Side chains at the interface of a minibinder and an Eco47II family endonuclease

The surface we are looking at belongs to a bacterial restriction endonuclease of the Eco47II family. It is mostly helical, with strands and loops alongside, and it mixes exposed hydrophobic side chains with charged and polar ones. An 84-residue minibinder covers it with two helices and their connecting loop. Nothing here rests on a measurement: the structures and outcomes are all computed.

Here is the target: MRDYQLGFIDNQTIFDHVRQTVELYRTHISLREFNKNIIDPIKLTFDAKVYGKTLDEIIESESIRQIDKTNTNHIGYFHQNLFRYAGNGWEVPETGFDVVNEERHIFAYMVDFKNVPLYKLSRLQLQMNNKLLHDNESRCYIIDINNAGTFDDEWVMSNDDCALAHPRLRIASIKSFYDIVFGENSYDKLCKALPCILEDIA

And here is the starting binder: GDLEMEEKEILRLLRRFRRFLRKLYGIKREVETGEFRLFDGSALTEDEAKRALGYVNEMIAEVEGDIAQLEQMLKEVREKIRAQ

Predicted starting complex, target first:
């Protein structure tokens, strides 16, 4: 097997993980074609009224959700499930936070901000604030899975008069969260290795 | 301090969730009164109304649970502030 020179994950594990992701992607492309013809008009109308969106906005969001089955995209699943191999206290629970390290008091949600419903963000804020209240060492992250920039900032969700920054309530790019989970430059190393891994799968 | 910021965030979330709940009850009334309209302008059949009520009632229960959790959190943060 080729050495992908990642250092933080062994070559067979990353190969199998990328292969599984590619196979899942092919399956969801087929479901995407199917789902274009099966949309529940009651659910679309209901969701448009609840979220204050136009029909076109809701159809686009629902089409993507149906394709992804779990209202997450394949890339988000790729990152989240890769964190299962990190060791060092990292876990990917089936319920609650998406990625957790109890020993380091880190609790994260992986979010596709393009497609997340507004009330879902509010429920994530509730759960993050609950964690902050009950664990004064906790740091709670919302991770922008579509952003490969470099940032880890206080998350300010302000459209109210009294919005305040909380130092332990964070927003980070997926790239910056890789540094936290796997170590410095791990996201870039993975990105550089992916073409070779994909070539070997073919 | 941190606790006072937490109290303000909990109160902000409570206002947002209570607003959501009022909107959901409004939609529920539309379904119950036959005023709910699909995108093509058609009214719901009886079976469709049952399904729409199912959706709204599930969301109402969820939001009421969230509000109850926020109210408990508010109590807890206020007790911690008082104990400071």

Let's get our bearings. The binder's first helix begins near Leu133 and His166 of the target, passes the target's Tyr119, and reaches its Lys49 and Val50. The loop lies against the target's Ile42 and Thr45, and the second helix returns across its Phe46, Arg123 and Leu126. Every substitution is made in the binder, and each design is built on, and compared with, the best design so far.

We begin in the second helix with R51Y, which ranks about the same as the start. Arginine forms a salt bridge with the target's Asp40. Tyrosine hydrogen-bonds to that aspartate and rests against it and neighbouring Ile42, apparently an even trade. We keep the arginine.

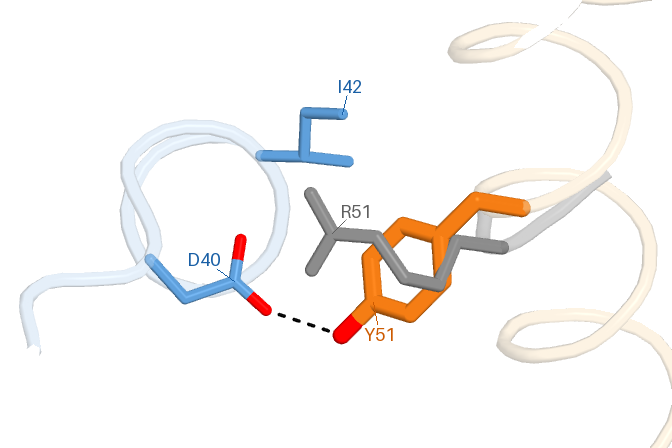
R51Y beside target Asp40 and Ile42, with the old side chain gray, the new one orange and the target's residues blue. These views use one predicted model apiece and draw its polar contacts as dashes; the text goes by what most predictions agree on, which may be fewer bonds.

Now take R12I, in the first helix. This substitution is predicted to stabilize the complex. A salt bridge to the target's Asp160 gives way to contact with its strand residues Cys162 and Leu164. An exposed salt bridge competes with water and often contributes little, so covering these nonpolar side chains is probably worth more. We carry Ile12 forward.

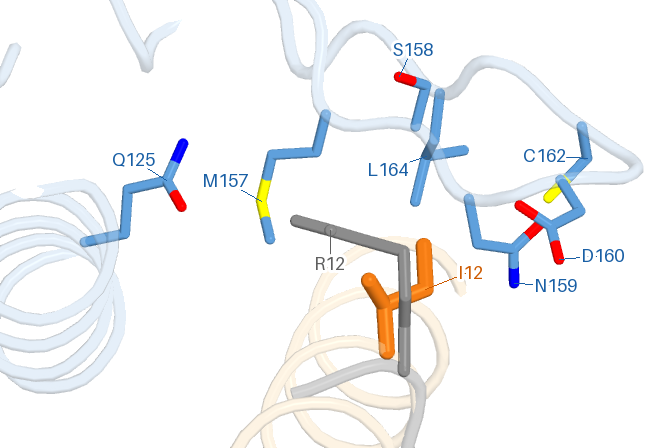
R12I among target residues including Asp160, Cys162 and Leu164.

Earlier in the same helix comes E6I, and computed binding goes up. Glutamate touches the target's Leu132, hydrogen-bonds to its His166 and pairs with its Arg168. Isoleucine gives up the polar links and lies against both Leu132 and Leu133, while the binder's Asp2 takes over hydrogen bonding to His166. The likely lesson is that these leucines prefer a hydrophobic neighbour. The best design so far now has Ile6 and Ile12.

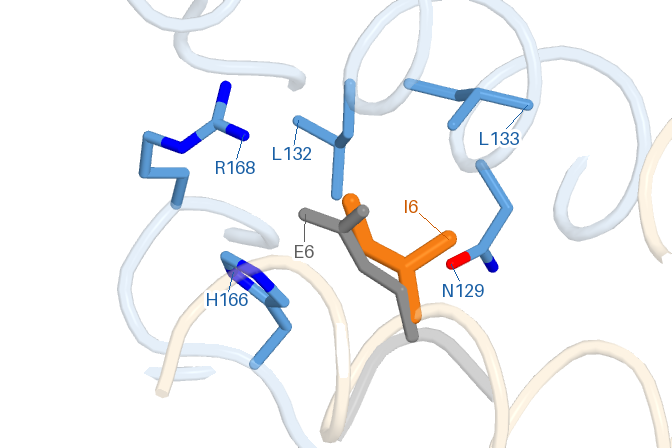
E6I near target Leu132, Leu133, His166 and Arg168.

M59E, in the second helix, leaves computed binding about where it is. Methionine only grazes the target's Phe46, Val50 and Tyr51, and glutamate is similarly distant from its Phe46, Tyr51, Tyr119 and Lys120. Perhaps the position is open enough to accept a charge. Met59 stays.

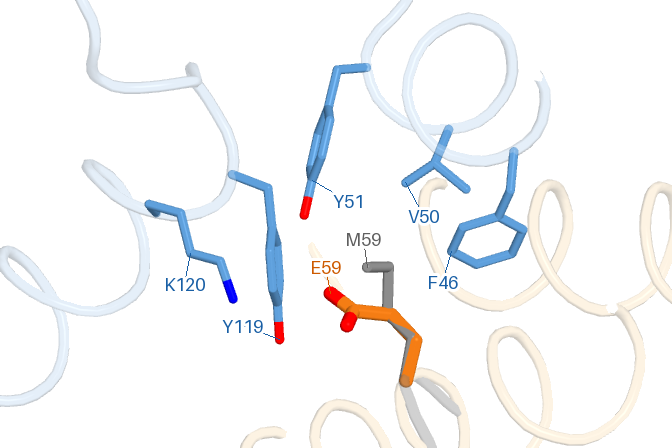
M59E with target Phe46, Val50, Tyr51, Tyr119 and Lys120.

With K23Y, in the first helix, the ranking hardly moves. Lysine hydrogen-bonds to the target's backbone at Lys49 and Val50, and leans on Val50. Tyrosine preserves the bond to Lys49 and the nonpolar contact, so it seems to do much the same job. We do not adopt it.

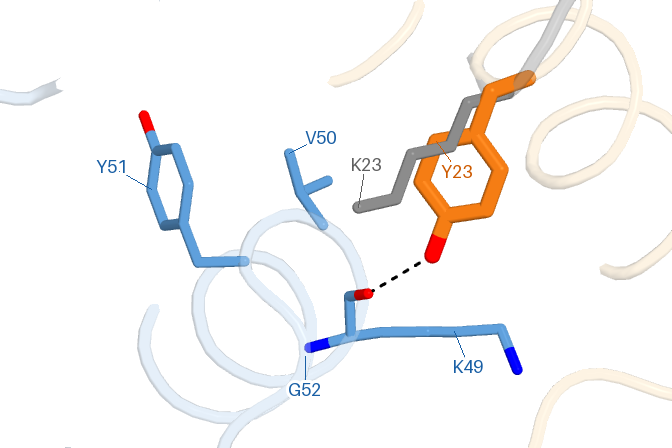
K23Y alongside the target segment from Lys49 to Gly52.

The next design combines K23L with E48R and E62D in the second helix, and it ranks about level. Leucine still touches the target's Val50, but its side chain cannot hydrogen-bond. Position 48 meets the target's Ile42 with either charge, and the shorter aspartate at 62 loses the salt bridge to the target's Arg123. These polar links look dispensable, though opposing effects could cancel. None of the three is kept.

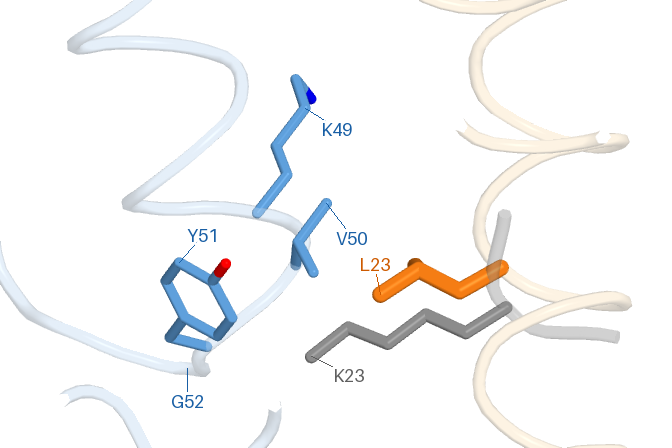
K23L next to target Lys49, Val50, Tyr51 and Gly52.

What about F17L, midway along the first helix? Predicted stability is essentially unchanged. Phenylalanine reaches the target's Tyr119, Ser122, Arg123 and Leu126, whereas leucine retains only Tyr119. You might expect a penalty, and the contacts do not explain its absence. We stay with Phe17.

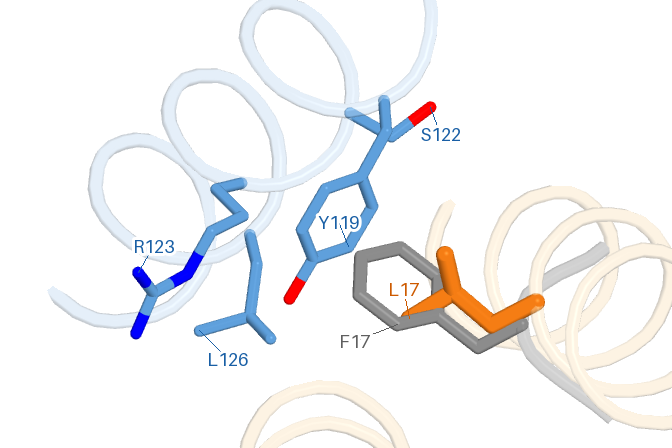
F17L facing target Tyr119, Ser122, Arg123 and Leu126.

V56Y enlarges a side chain in the second helix and gives a comparable predicted binder. Both residues sit against the target's Phe46. With tyrosine present, the binder's Ile27 and Phe36 lose touch with that ring, so the bulk may simply redistribute contact. Valine remains.

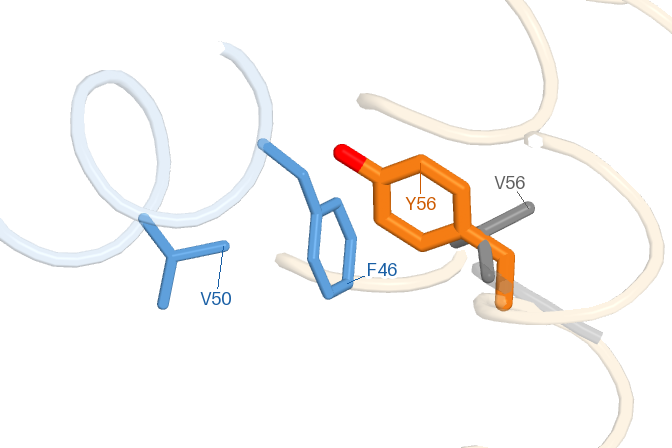
V56Y beside target Phe46 and Val50.

Farther along that helix, V63A makes no clear difference to the ranking. Valine rests on the target's Tyr119, which alanine scarcely reaches. Meanwhile the binder's Met59 gains contact with the target's Val50. Either that compensates or the valine contributes little; we leave Val63 in place.

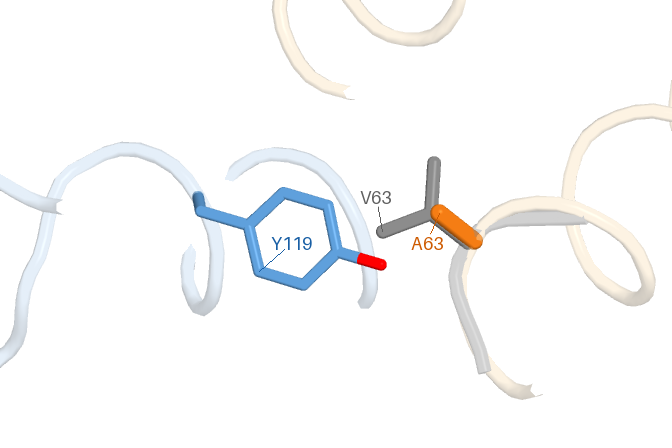
V63A with target Tyr119.

Here is E62D on its own, and computed binding holds steady. Glutamate lies along the target's Arg123 and forms a salt bridge with it. Aspartate, one carbon shorter, loses both interactions and merely brushes the target's Tyr119. This suggests more directly that the bridge adds little. We continue with glutamate.

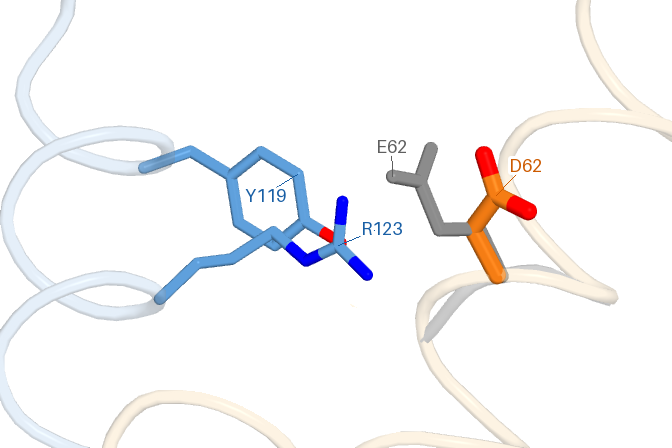
E62D near target Tyr119 and Arg123.

Y55W, also in the second helix, ranks neither better nor worse. Tyrosine hydrogen-bonds to the target's Asp40 and touches its Lys43 and Phe46. Tryptophan drops the bond but extends to the target's Ile42, so a broader ring may offset the loss. Tyr55 is retained.

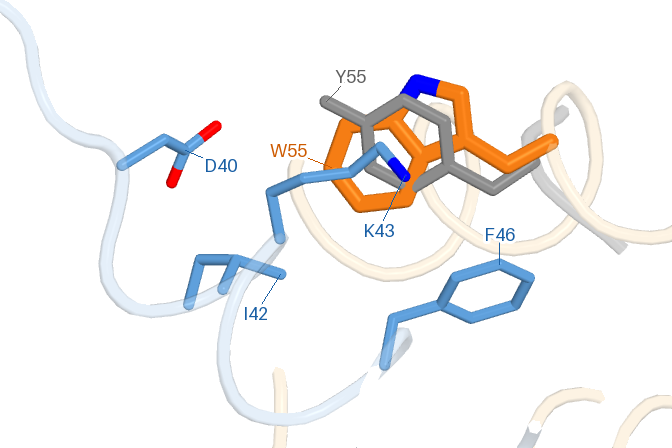
Y55W among target Asp40, Ile42, Lys43 and Phe46.

Next, R16D, E48A and E62K alter charges on both helices, with little net effect on predicted binding. At 16, aspartate keeps a hydrogen bond to the target's Asn159 but replaces a salt bridge to its Asp160 with a like-charge encounter. Alanine at 48 still meets the target's Ile42, while lysine at 62 loses the target's Arg123. The charges look unfavourable, and the contacts leave the tolerance unexplained. We set this design aside.

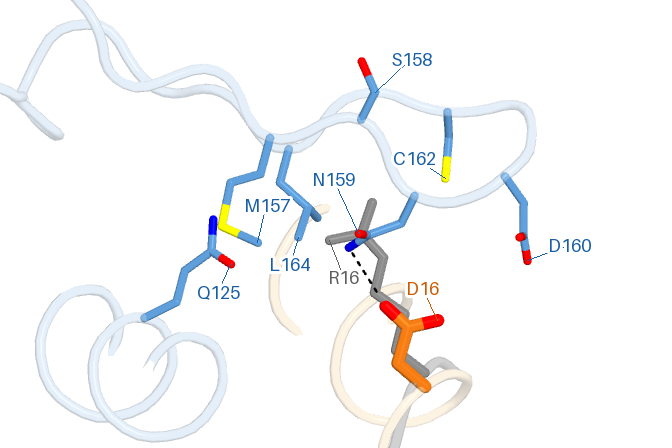
R16D with nearby target residues including Asn159 and Asp160.

We return to position 59 with M59F, which roughly ties the best design so far. Where methionine makes only glancing contact, phenylalanine settles against the target's Phe46, Val50 and Tyr119, although the binder's Phe36 loses Phe46. Since glutamate also ties, this position seems permissive, and we keep methionine.

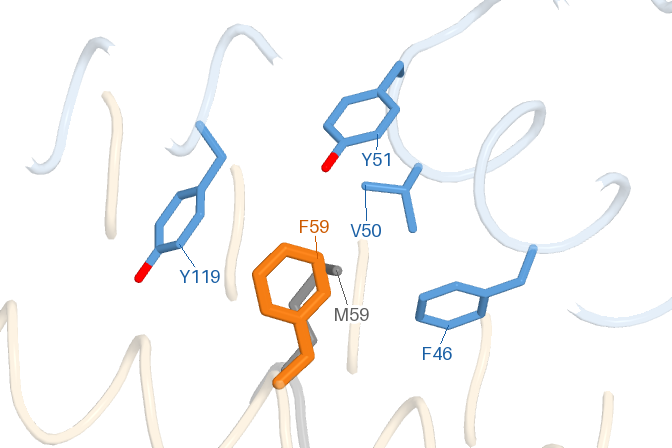
M59F facing target Phe46, Val50, Tyr51 and Tyr119.

R37E reverses a charge in the loop and is predicted neither to stabilize nor to destabilize the complex appreciably. Both side chains stay at the fringe of the target's Thr45 and Lys49, probably too far away for charge to matter. Arg37 stays.

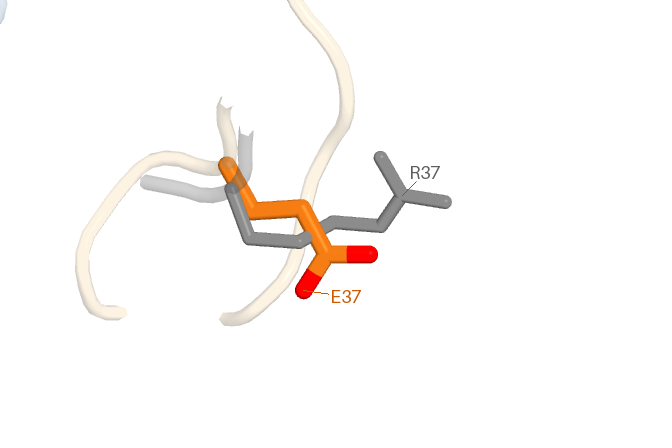
R37E, with no target residue close enough to be drawn.

Now consider M5T and E9N in the first helix, together with E62Q. This design is a better predicted binder. Threonine keeps contact with the target's His166 and releases its Pro167. Asparagine, like the glutamate before it, hydrogen-bonds to the target's Asn129 and the backbone of its Ala165, and touches its Leu164. Glutamine stays against the target's Arg123 without a salt bridge.

No new contact explains the gain. Possibly a neutral amide is cheaper to withdraw from water than a carboxylate, but we cannot credit any one substitution. All three go into the best design so far.

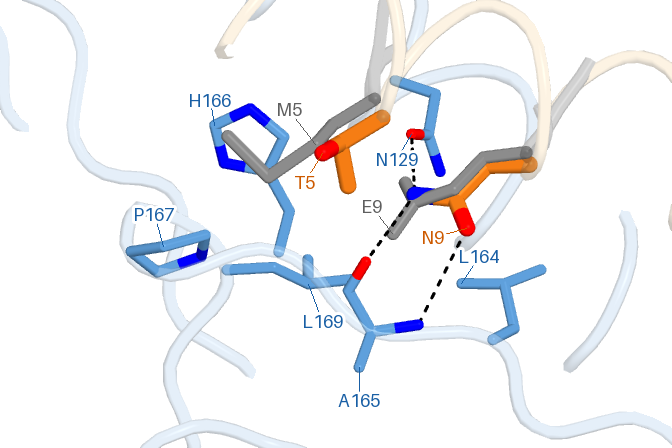
E9N and M5T near target residues including Asn129, Leu164, Ala165, His166 and Pro167.

For E76L, late in the second helix, computed binding is much the same. A hydrogen bond to the target's His134 becomes nonpolar contact with its Leu133 and His134. The binder's Lys80 also exchanges its bond to the Leu133 backbone for simple contact. The trades appear to balance, and we keep Glu76.

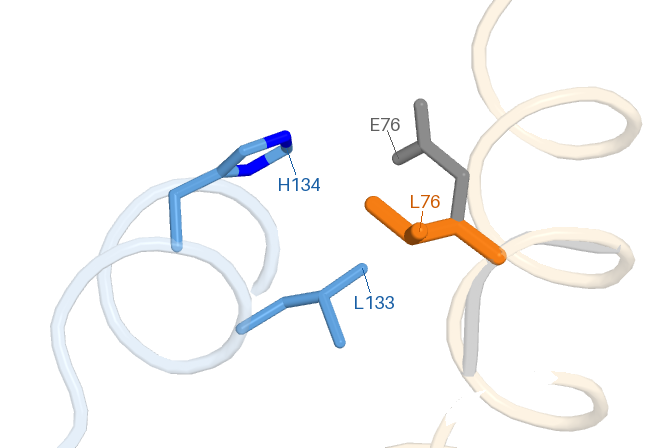
E76L beside target Leu133 and His134.

L24F, F36L and Y55F, spread over both helices and the loop, together leave the ranking about unchanged. Phenylalanine at 24 makes fuller contact with the target's Val50, and leucine at 36 still meets its Thr45 and Lys49. At 55, phenylalanine retains the target's Phe46 but loses Ile42, Lys43 and the hydrogen bond to Asp40. Gains could be masking losses, and none is carried forward.

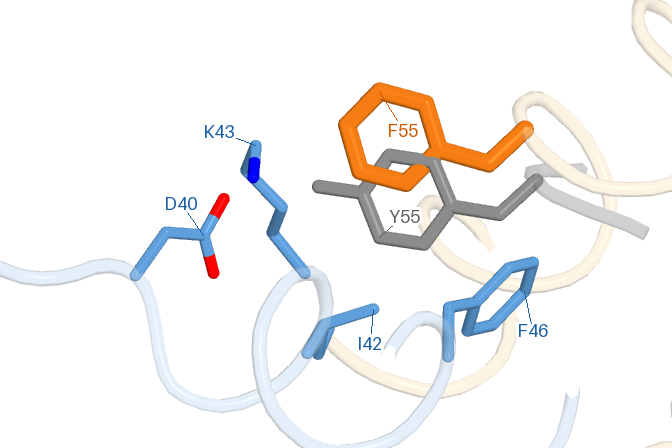
Y55F with target Asp40, Ile42, Lys43 and Phe46.

The best design overall therefore carries M5T, E6I, E9N, R12I and E62Q. It ranks far better than the start, and its interface is predicted with confidence.

Here is its sequence: GDLETIEKNILILLRRFRRFLRKLYGIKREVETGEFRLFDGSALTEDEAKRALGYVNEMIAQVEGDIAQLEQMLKEVREKIRAQ

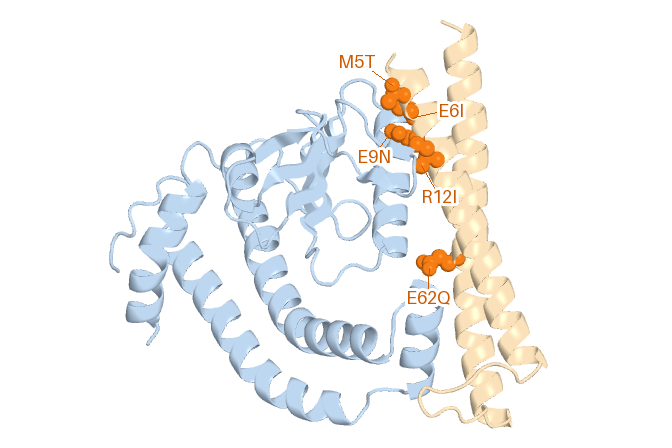
The whole final complex, with the target pale blue, the binder pale orange and side chains that differ from the start as orange spheres.

So what does this target want? Most clearly, the predictions favor hydrophobic side chains early in the binder's first helix: isoleucine at 6 against the target's Leu132 and Leu133, and at 12 against its Cys162 and Leu164. They also favor, as a set, neutral polar residues at binder positions 5, 9 and 62.

Much of the remaining modelled interface is nonpolar. The binder's Ile27, Phe39 and Tyr55 cover the target helix around Phe46, while its Leu13, Phe17, Leu70 and Met73 gather around the target's Leu126. The binder's Glu30 and Asp66 supply acidic partners for the target's Lys49 and Arg123. Of these binder positions only 17 and 55 are varied, accepting leucine and other aromatic rings respectively, so the needs of the rest are inferred from structure alone.

As for what to avoid, no design here ranks clearly worse than its parent, but the predictions disfavor the charged Glu6 and Arg12 relative to isoleucine. They also give no reason to add bulk at 56 or 59, or to protect the salt bridge at 62.